The target is an ATP synthase F1 complex delta/epsilon subunit N-terminal domain-containing protein from the Parcubacteria group.

Target sequence: MYLHIYTLAKPVFFEEAQSVRLKTAVGELTILDNHRPLIAPVEKGTITVVDKRGKESTFETEGGTLEVRAGNEVNILAG

Starting antibody Fv, numbered sequentially along each chain: VH: EVQLVESGGGLVQPGGSLRLSCAASGYTISTYETHWVRQAPGKGLEWVARVIDSEGIESYNQKFKGRFTLSVDNSKNTAYLQMNSLRAEDTAVYYCARYKPKWWGQGTLVTVSS VL: DIQMTQSPSSLSASVGDRVTITCRSSQSLLYKGFYNTLHWYQQKPGKAPKLLIYTASILLSGVPSRFSGSGSGTDFTLTISSLQPEDFATYFCSQSYDDKVTFGQGTKVEIK

This is the structural model for those sequences.
């Protein structure tokens, strides 16, 4: 999937990823390839990304919005 | 490792039909956005259509008025562009591309002439 | 449909020159106030287009740092800070804001 994480109009992660894990208002989600479209509020916490090489990176957020779009594109606006 | 290969171009008479193929390797074609883009000789790029097969999403440039139809065969990991009622102005190189459109095929030439 | 207008249609320049190409859209391409759905491509004769810049300003891996993109909303610029022999090509902008893609008409960069 293409993963876009950005804060205050600055890109944080704009690459392909295997997975992203984050807290939402309805619980912790792990987004993989082929996840159906959704929009959800992001809770304060850690966003964990595994890139296509298997490297794990973490980003802290105070909250924001998750958007999973058709065509394996995932957007996270983190505050 | 991601690769796209177009095929099926050639010479066809006006009013004829042709099916172009876009064979994908290194990923599952149906869950990514596949675009067709054409370029007439000496001209710019013109978007034709896109498909996200897993979501049943298709979008077309209205210029072609339903003459062109997208499909995907998941067992062959291949997208198709069915072109009907071809006209001389459809003569172009046709590219397939995966969006984020970083991956393009080499193009296949379609010539519509008597 | 969103119209894309490039300027100039062609230009002549020498190696080492700074080159600027502009692209204007008929409506804002700014998605959710934070990123622009505008992209820049390079195309050499007989070859498929190559993506240089994603979302107005993100340089793809392997693209030389002399390329840069700027702008927001409706007005965008591709800059080549010091033109090299391999940079003589045609450049296209494109938009992906909605479910349809449109390209600018292209800008041919030629050796002076």
């Amino acid at each position: 999937m293409y993963l876009h994480i950005y804060t205050l109009a600055k890109p944080v992660f704009f690459e392909e990823a295997q997975s992203v894990r984050l807290k939402t208002a309805v619980g912790e989600l792990t987004i993989l390839d082929n996840h159906r479209p959704l929009i959800a509020p992001v809770e304060k916490g850690t966003i964990t990304v595994v890139d296509k090489r298997g490297k794990e990176s973490t980003f802290e957020t105070e909250g924001g919005t998750l958007e999973v779009r058709a065509g394996n594109e995932v957007n996270i606006l983190a505050g | 490792e991601v690769q796209l290969v177009e095929s099926g171009g050639g010479l066809v008479q006006p009013g004829g039909s042709l099916r172009l193929s876009c064979a994908a390797s290194g990923y599952t074609i149906s869950t990514y956005e596949t675009h067709w883009v054409r370029q007439a000789p000496g001209k710019g790029l013109e978007w034709v259509a896109r498909v996200i097969d897993s979501e049943g999403i298709e979008s077309y440039n209205q210029k072609f008025k339903g003459r062109f139809t997208l499909s995907v065969d998941n067992s062959k990991n291949t997208a198709y562009l069915q072109m009907n009622s071809l006209r001389a102005e459809d003569t172009a190189v046709y590219y397939c591309a995966r969006y984020k459109p970083k991956w393009w095929g080499q193009g296949t030439l379609v010539t519509v002439s008597s | 449909d969103i119209q894309m207008t490039q300027s100039p249609s062609s230009l002549s320049a020498s190696v080492g020159d700074r080159v600027t190409i502009t692209c204007r859209s008929s409506q804002s391409l700014l998605y959710k106030g934070f990123y622009n759905t505008l992209h820049w491509y390079q195309q050499k004769p007989g070859k498929a287009p190559k993506l240089l810049i994603y979302t107005a300003s993100i340089l793809l891996s392997g693209v030389p740092s002399r390329f840069s993109g700027s702008g927001s909303g409706t007005d965008f610029t591709l800059t080549i800070s010091s033109l090299q022999p391999e940079d003589f090509a045609t450049y296209f902008c494109s938009q992906s804001y909605d479910d349809k893609v449109t390209f600018g008409q292209g800008t041919k960069v030629e050796i002076k």

All structures and effects described here are computed predictions, not measurements.

Problem: Can light Y31H be regarded as beneficial for engaging the target?

Solution: No, it is predicted to be inconsequential. Histidine keeps this CDR-L1 position's hydrogen bond to target E67 but gives up tyrosine's packing there. Light Y35 gains hydrogen bonds to target E67 and R69, while light K32 loses its salt bridge to E67. The changes may cancel out, and the starting design remains the running best.

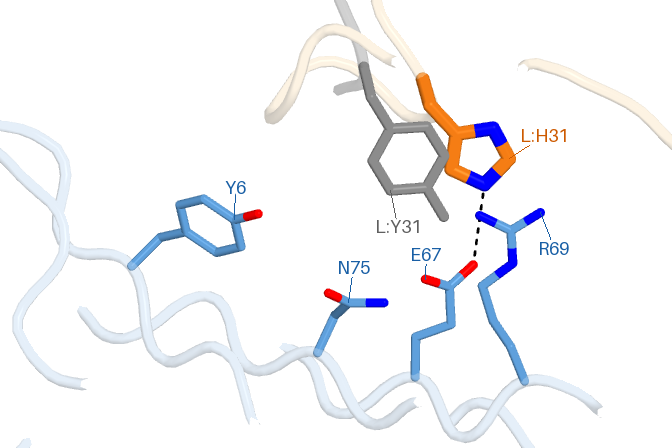
Light Y31H near target Y6, E67, R69 and N75, with the old side chain gray, the new one orange and target residues blue. Throughout, dashed lines are the polar contacts of just the one model drawn; the text follows the consensus of the predictions, so the two can differ.

Problem: What's the likely effect of light T37E+I58V?

Solution: Likely a gain in binding. In CDR-L1, threonine has no lasting target contact, whereas glutamate forms a salt bridge with target R69. In CDR-L2, valine keeps isoleucine's contacts with target P11 and F14 and adds Y6. Light Y35 also gains hydrogen bonds to target E67 and R69. Charge pairing and a snugger nonpolar fit could both contribute, and the pair is carried forward in the new running best.

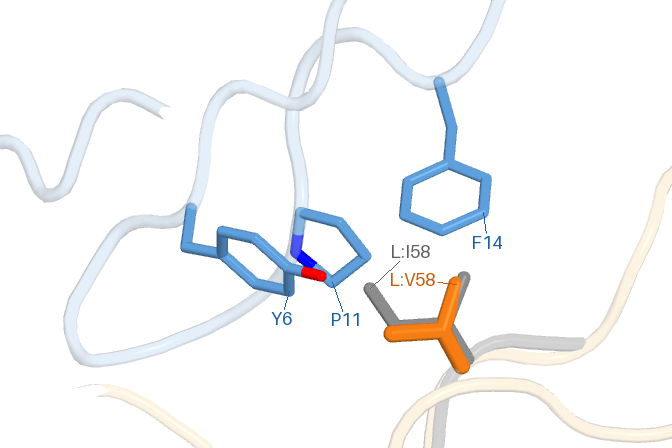
Light I58V beside target Y6, P11 and F14, with the old binder overlaid on the new pose.

Problem: Could light Y35F cost the binder some of its grip?

Solution: Yes, the modelled grip loosens. Phenylalanine still rests against target Y6 and N75, but without the hydroxyl, this CDR-L1 residue loses its hydrogen bonds to target E67, R69 and N75. The ring alone appears insufficient, so tyrosine stays.

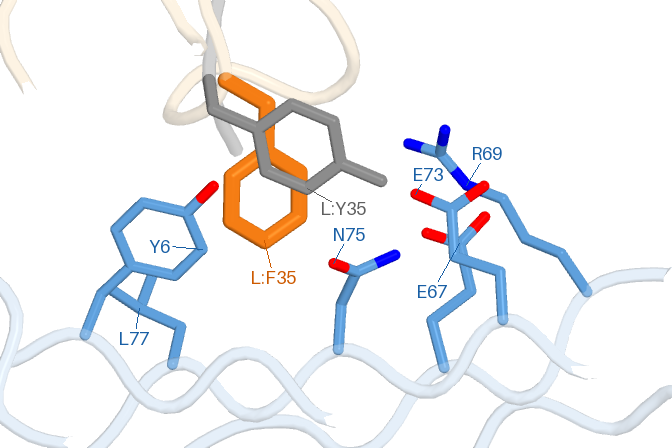
Light Y35F among target Y6, E67, R69, E73, N75 and L77.

Problem: Is the light E37P+V58I variant worth pursuing for binding?

Solution: No, it is predicted to bind worse. Proline cannot make the salt bridge to target R69, and isoleucine keeps target P11 and F14 but loses Y6. Proline might also strain the loop. The blame cannot be divided between the mutations, and neither is kept.

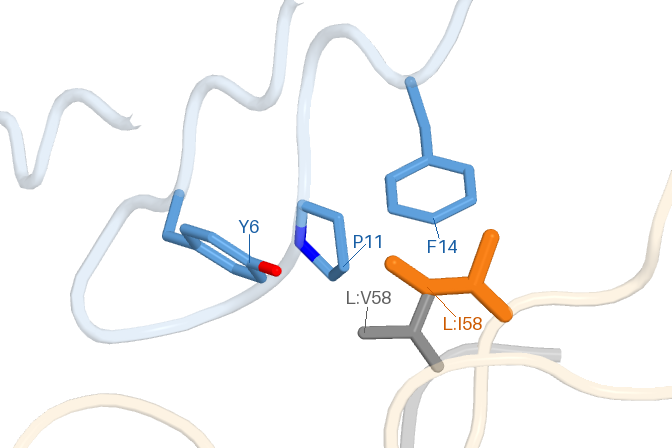
Light V58I beside target Y6, P11 and F14.

Problem: What impact does light F34H+E37W have on binding strength?

Solution: Predicted binding strength drops sharply. In the running best, light F34 of CDR-L1 lies against target T65, E67 and L77, and light E37 pairs with target R69. The variant cannot be placed reliably on the target, so its contacts are unknown. A more polar ring at 34 and a bulky, uncharged one at 37 are both plausible causes. The pair is dropped.

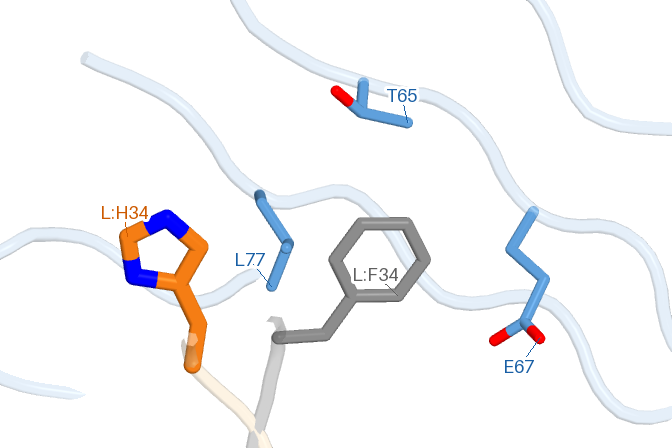
Light F34H near target T65, E67 and L77, with the variant overlaid on the earlier design's pose.

Problem: Can light F34I be regarded as beneficial for engaging the target?

Solution: No, it is predicted to be detrimental. Isoleucine reaches target L77 but loses T65 and E67, and neighboring light Y35 loses its hydrogen bonds to the target. Phenylalanine stays: its broad ring may both cover this surface and help position the tyrosine.

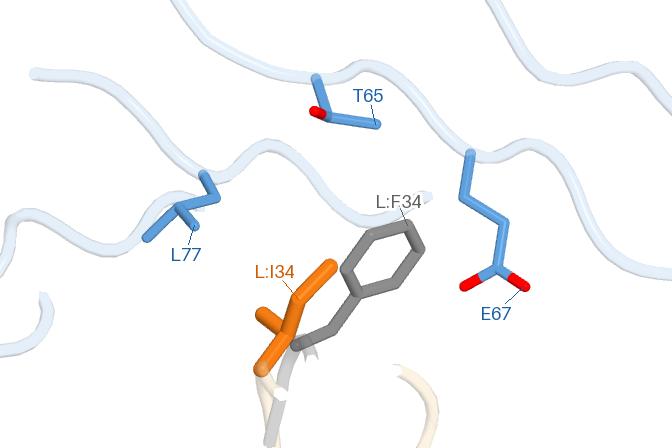
Light F34I near target T65, E67 and L77.

Problem: What's the likely effect of light E37H?

Solution: Likely a loss in binding. Histidine, usually neutral, only grazes target R69, where glutamate forms a salt bridge. Light T55 also loses a hydrogen bond to target Y6. With position 37 changed alone, the result suggests that its negative charge matters, and glutamate stays.

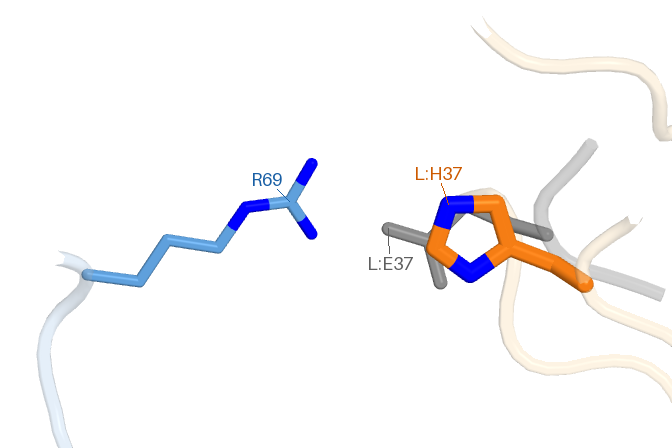
Light E37H beside target R69.

Problem: Could light Y31H, now made alongside light E37 and V58, cost the binder some of its grip?

Solution: No, the predicted grip tightens. Histidine keeps the hydrogen bond to target E67 and the contact with R69, shedding only tyrosine's packing against E67. These contacts do not explain the gain. The same mutation is neutral in the starting design, so its value seems to depend on its surroundings. It joins the running best.

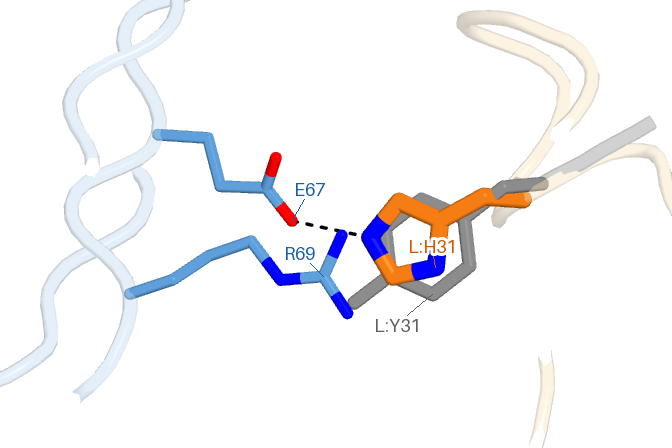
Light Y31H beside target E67 and R69.

Problem: Is the light V101I variant worth pursuing for binding?

Solution: Not for binding, which is predicted to be about the same. Neither side chain at this CDR-L3 position stays in touch with the target, so the extra carbon probably has nothing to engage. The running best keeps valine.

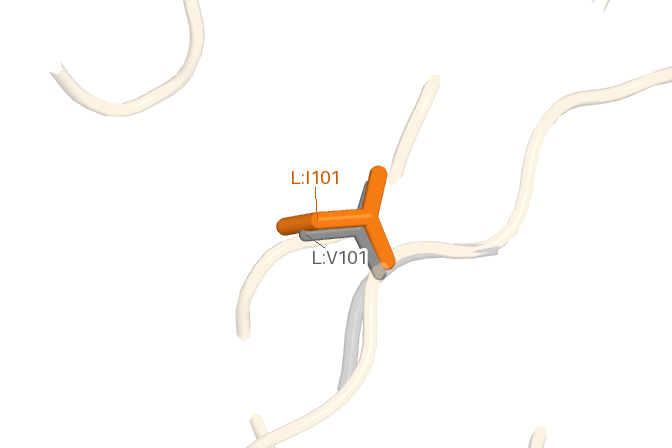
Light V101I, with no target residue close enough to draw.

Problem: What impact does light Y35K have on binding strength?

Solution: Computed binding strength falls steeply. Lysine keeps the contacts with target Y6 and N75 and even adds a salt bridge to target E73. However, it loses the hydrogen bonds to target E67 and R69 and brings a positive charge close to that arginine. Repulsion and lost bonds probably outweigh the new pairing, so tyrosine stays.

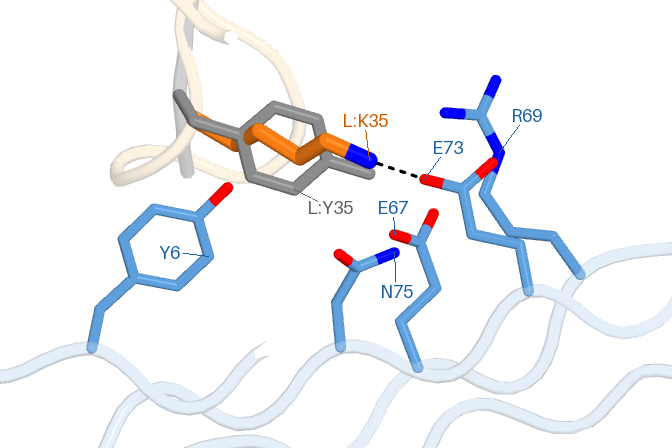
Light Y35K among target Y6, E67, R69, E73 and N75.

Problem: Can light V58D be regarded as beneficial for engaging the target?

Solution: No, it is predicted to be strongly detrimental. Valine nestles against target Y6, P11 and F14. Aspartate keeps P11 and forms a hydrogen bond to target H4, but loses both aromatic partners. Placing a charge against this largely nonpolar patch probably costs more than the bond repays, and valine is retained.

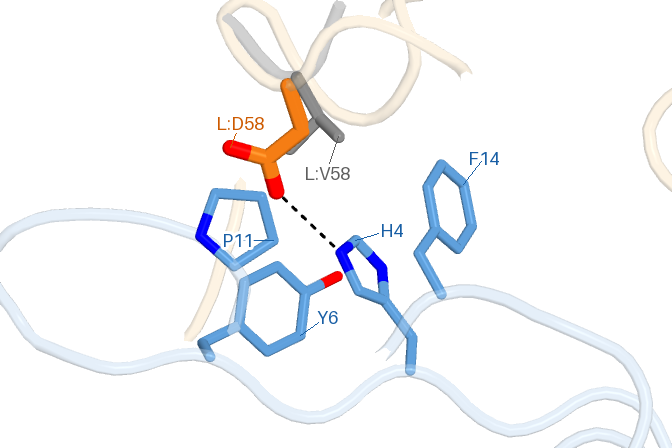
Light V58D near target H4, Y6, P11 and F14.

Problem: What's the likely effect of heavy D53V?

Solution: Likely a gain in binding. Neither residue at this CDR-H2 position makes lasting contact with the target, so the effect is presumably indirect. Heavy Y32 gains packing and a hydrogen bond with target E16, and light F34 reaches target I39. Meanwhile, heavy I52 leaves target A70 and G71, and heavy T31 loses a hydrogen bond to target N72. The binder may be settling differently. This design becomes the running best.

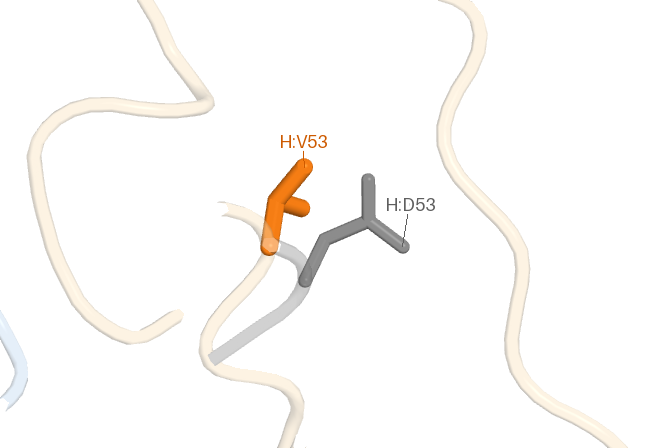
Heavy D53V, with no target residue close enough to draw.

Problem: Could heavy P101L + light Y35S cost the binder some of its grip?

Solution: Yes, the modelled grip loosens greatly. Heavy position 101, in CDR-H3, has no lasting target contact with either residue. Serine at light 35 only brushes target Y6 and R69, losing tyrosine's packing and hydrogen bonds, and light E37 ends up near the like-charged target E73. The loss fits the other replacements of light Y35, although removing the proline could also alter CDR-H3. Neither mutation is kept.

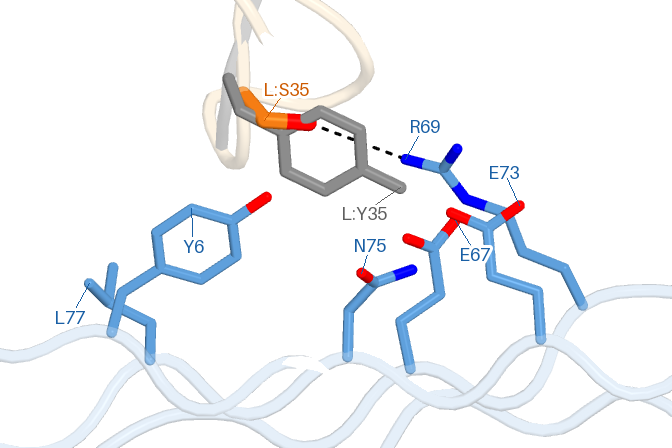
Light Y35S among target Y6, E67, R69, E73, N75 and L77.

Problem: Is the light L60Q variant worth pursuing for binding?

Solution: No, it is expected to bind worse. Neither leucine nor glutamine at this CDR-L2 position holds a contact with the target. Elsewhere, light F34 loses target I39 and heavy I52 regains target G71, which does not clearly explain the decline. Leucine stays.

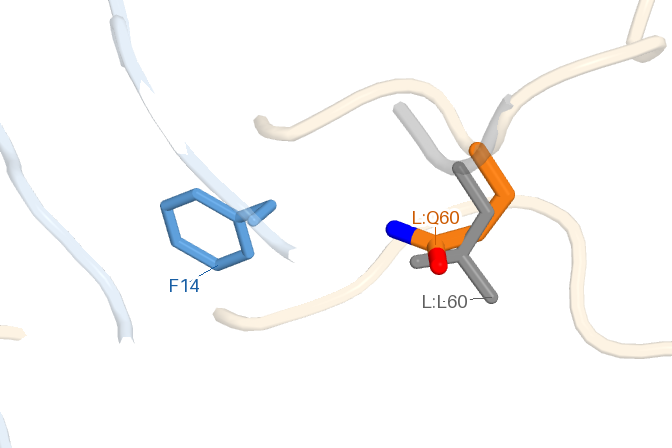
Light L60Q near target F14.

Problem: What impact does heavy E55D have on binding strength?

Solution: Predicted binding strength is essentially unaffected. The shorter acid in CDR-H2 keeps the contact with target A70 and adds a hydrogen bond to the backbone of target G71. That bond may simply replace one with water. The running best keeps glutamate.

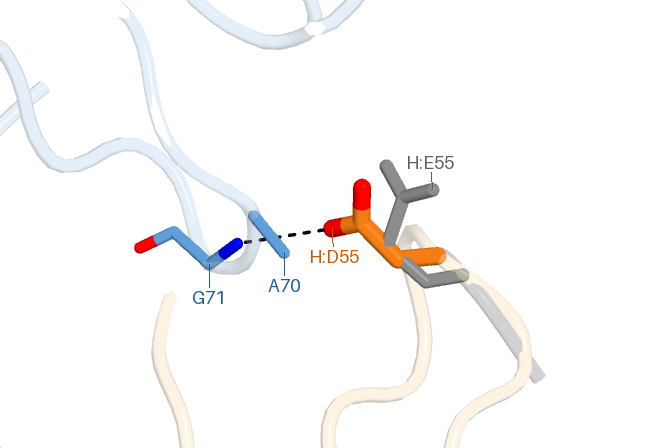
Heavy E55D beside target A70 and G71.

The best design overall carries light Y31H+T37E+I58V and heavy D53V. It is predicted to bind far better than the starting design, with a confidently modelled interface.

Final sequence: VH: EVQLVESGGGLVQPGGSLRLSCAASGYTISTYETHWVRQAPGKGLEWVARVIVSEGIESYNQKFKGRFTLSVDNSKNTAYLQMNSLRAEDTAVYYCARYKPKWWGQGTLVTVSS VL: DIQMTQSPSSLSASVGDRVTITCRSSQSLLHKGFYNELHWYQQKPGKAPKLLIYTASVLLSGVPSRFSGSGSGTDFTLTISSLQPEDFATYFCSQSYDDKVTFGQGTKVEIK

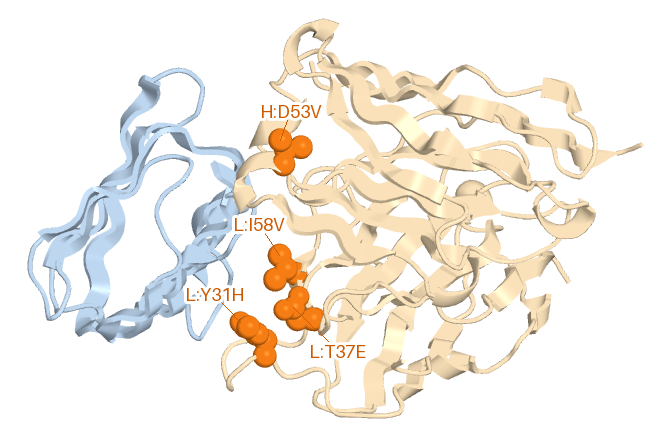
The whole final complex, with the target pale blue, the binder pale orange and side chains that differ from the start shown as orange spheres.

The predictions favor a binder whose CDR-L1 matches the target strands around E67, R69 and N75. They favor tyrosine at light 35, whose ring and hydroxyl both engage the target, and glutamate at light 37 opposite target R69. Phenylalanine at light 34 covers target I39, T65, E67 and L77. Histidine at light 31 helps once light E37 and V58 are present. The target's Y6, P11 and F14 patch appears to suit a compact nonpolar residue such as valine at light 58.

On the heavy chain, T31 meets target N72, Y32 spans target M1, Y2, E16 and N72, and R98 and K100 pair with target E16 and E73, respectively, though none of these is tested by mutation. Valine at heavy 53 and leucine at light 60 are favored despite lacking steady target contacts.

The predictions argue against losing the ring at light 34, the hydroxyl at light 35 or the acid at light 37. They also disfavor lysine at light 35, close to target R69, and aspartate at light 58, even though each makes a new polar contact.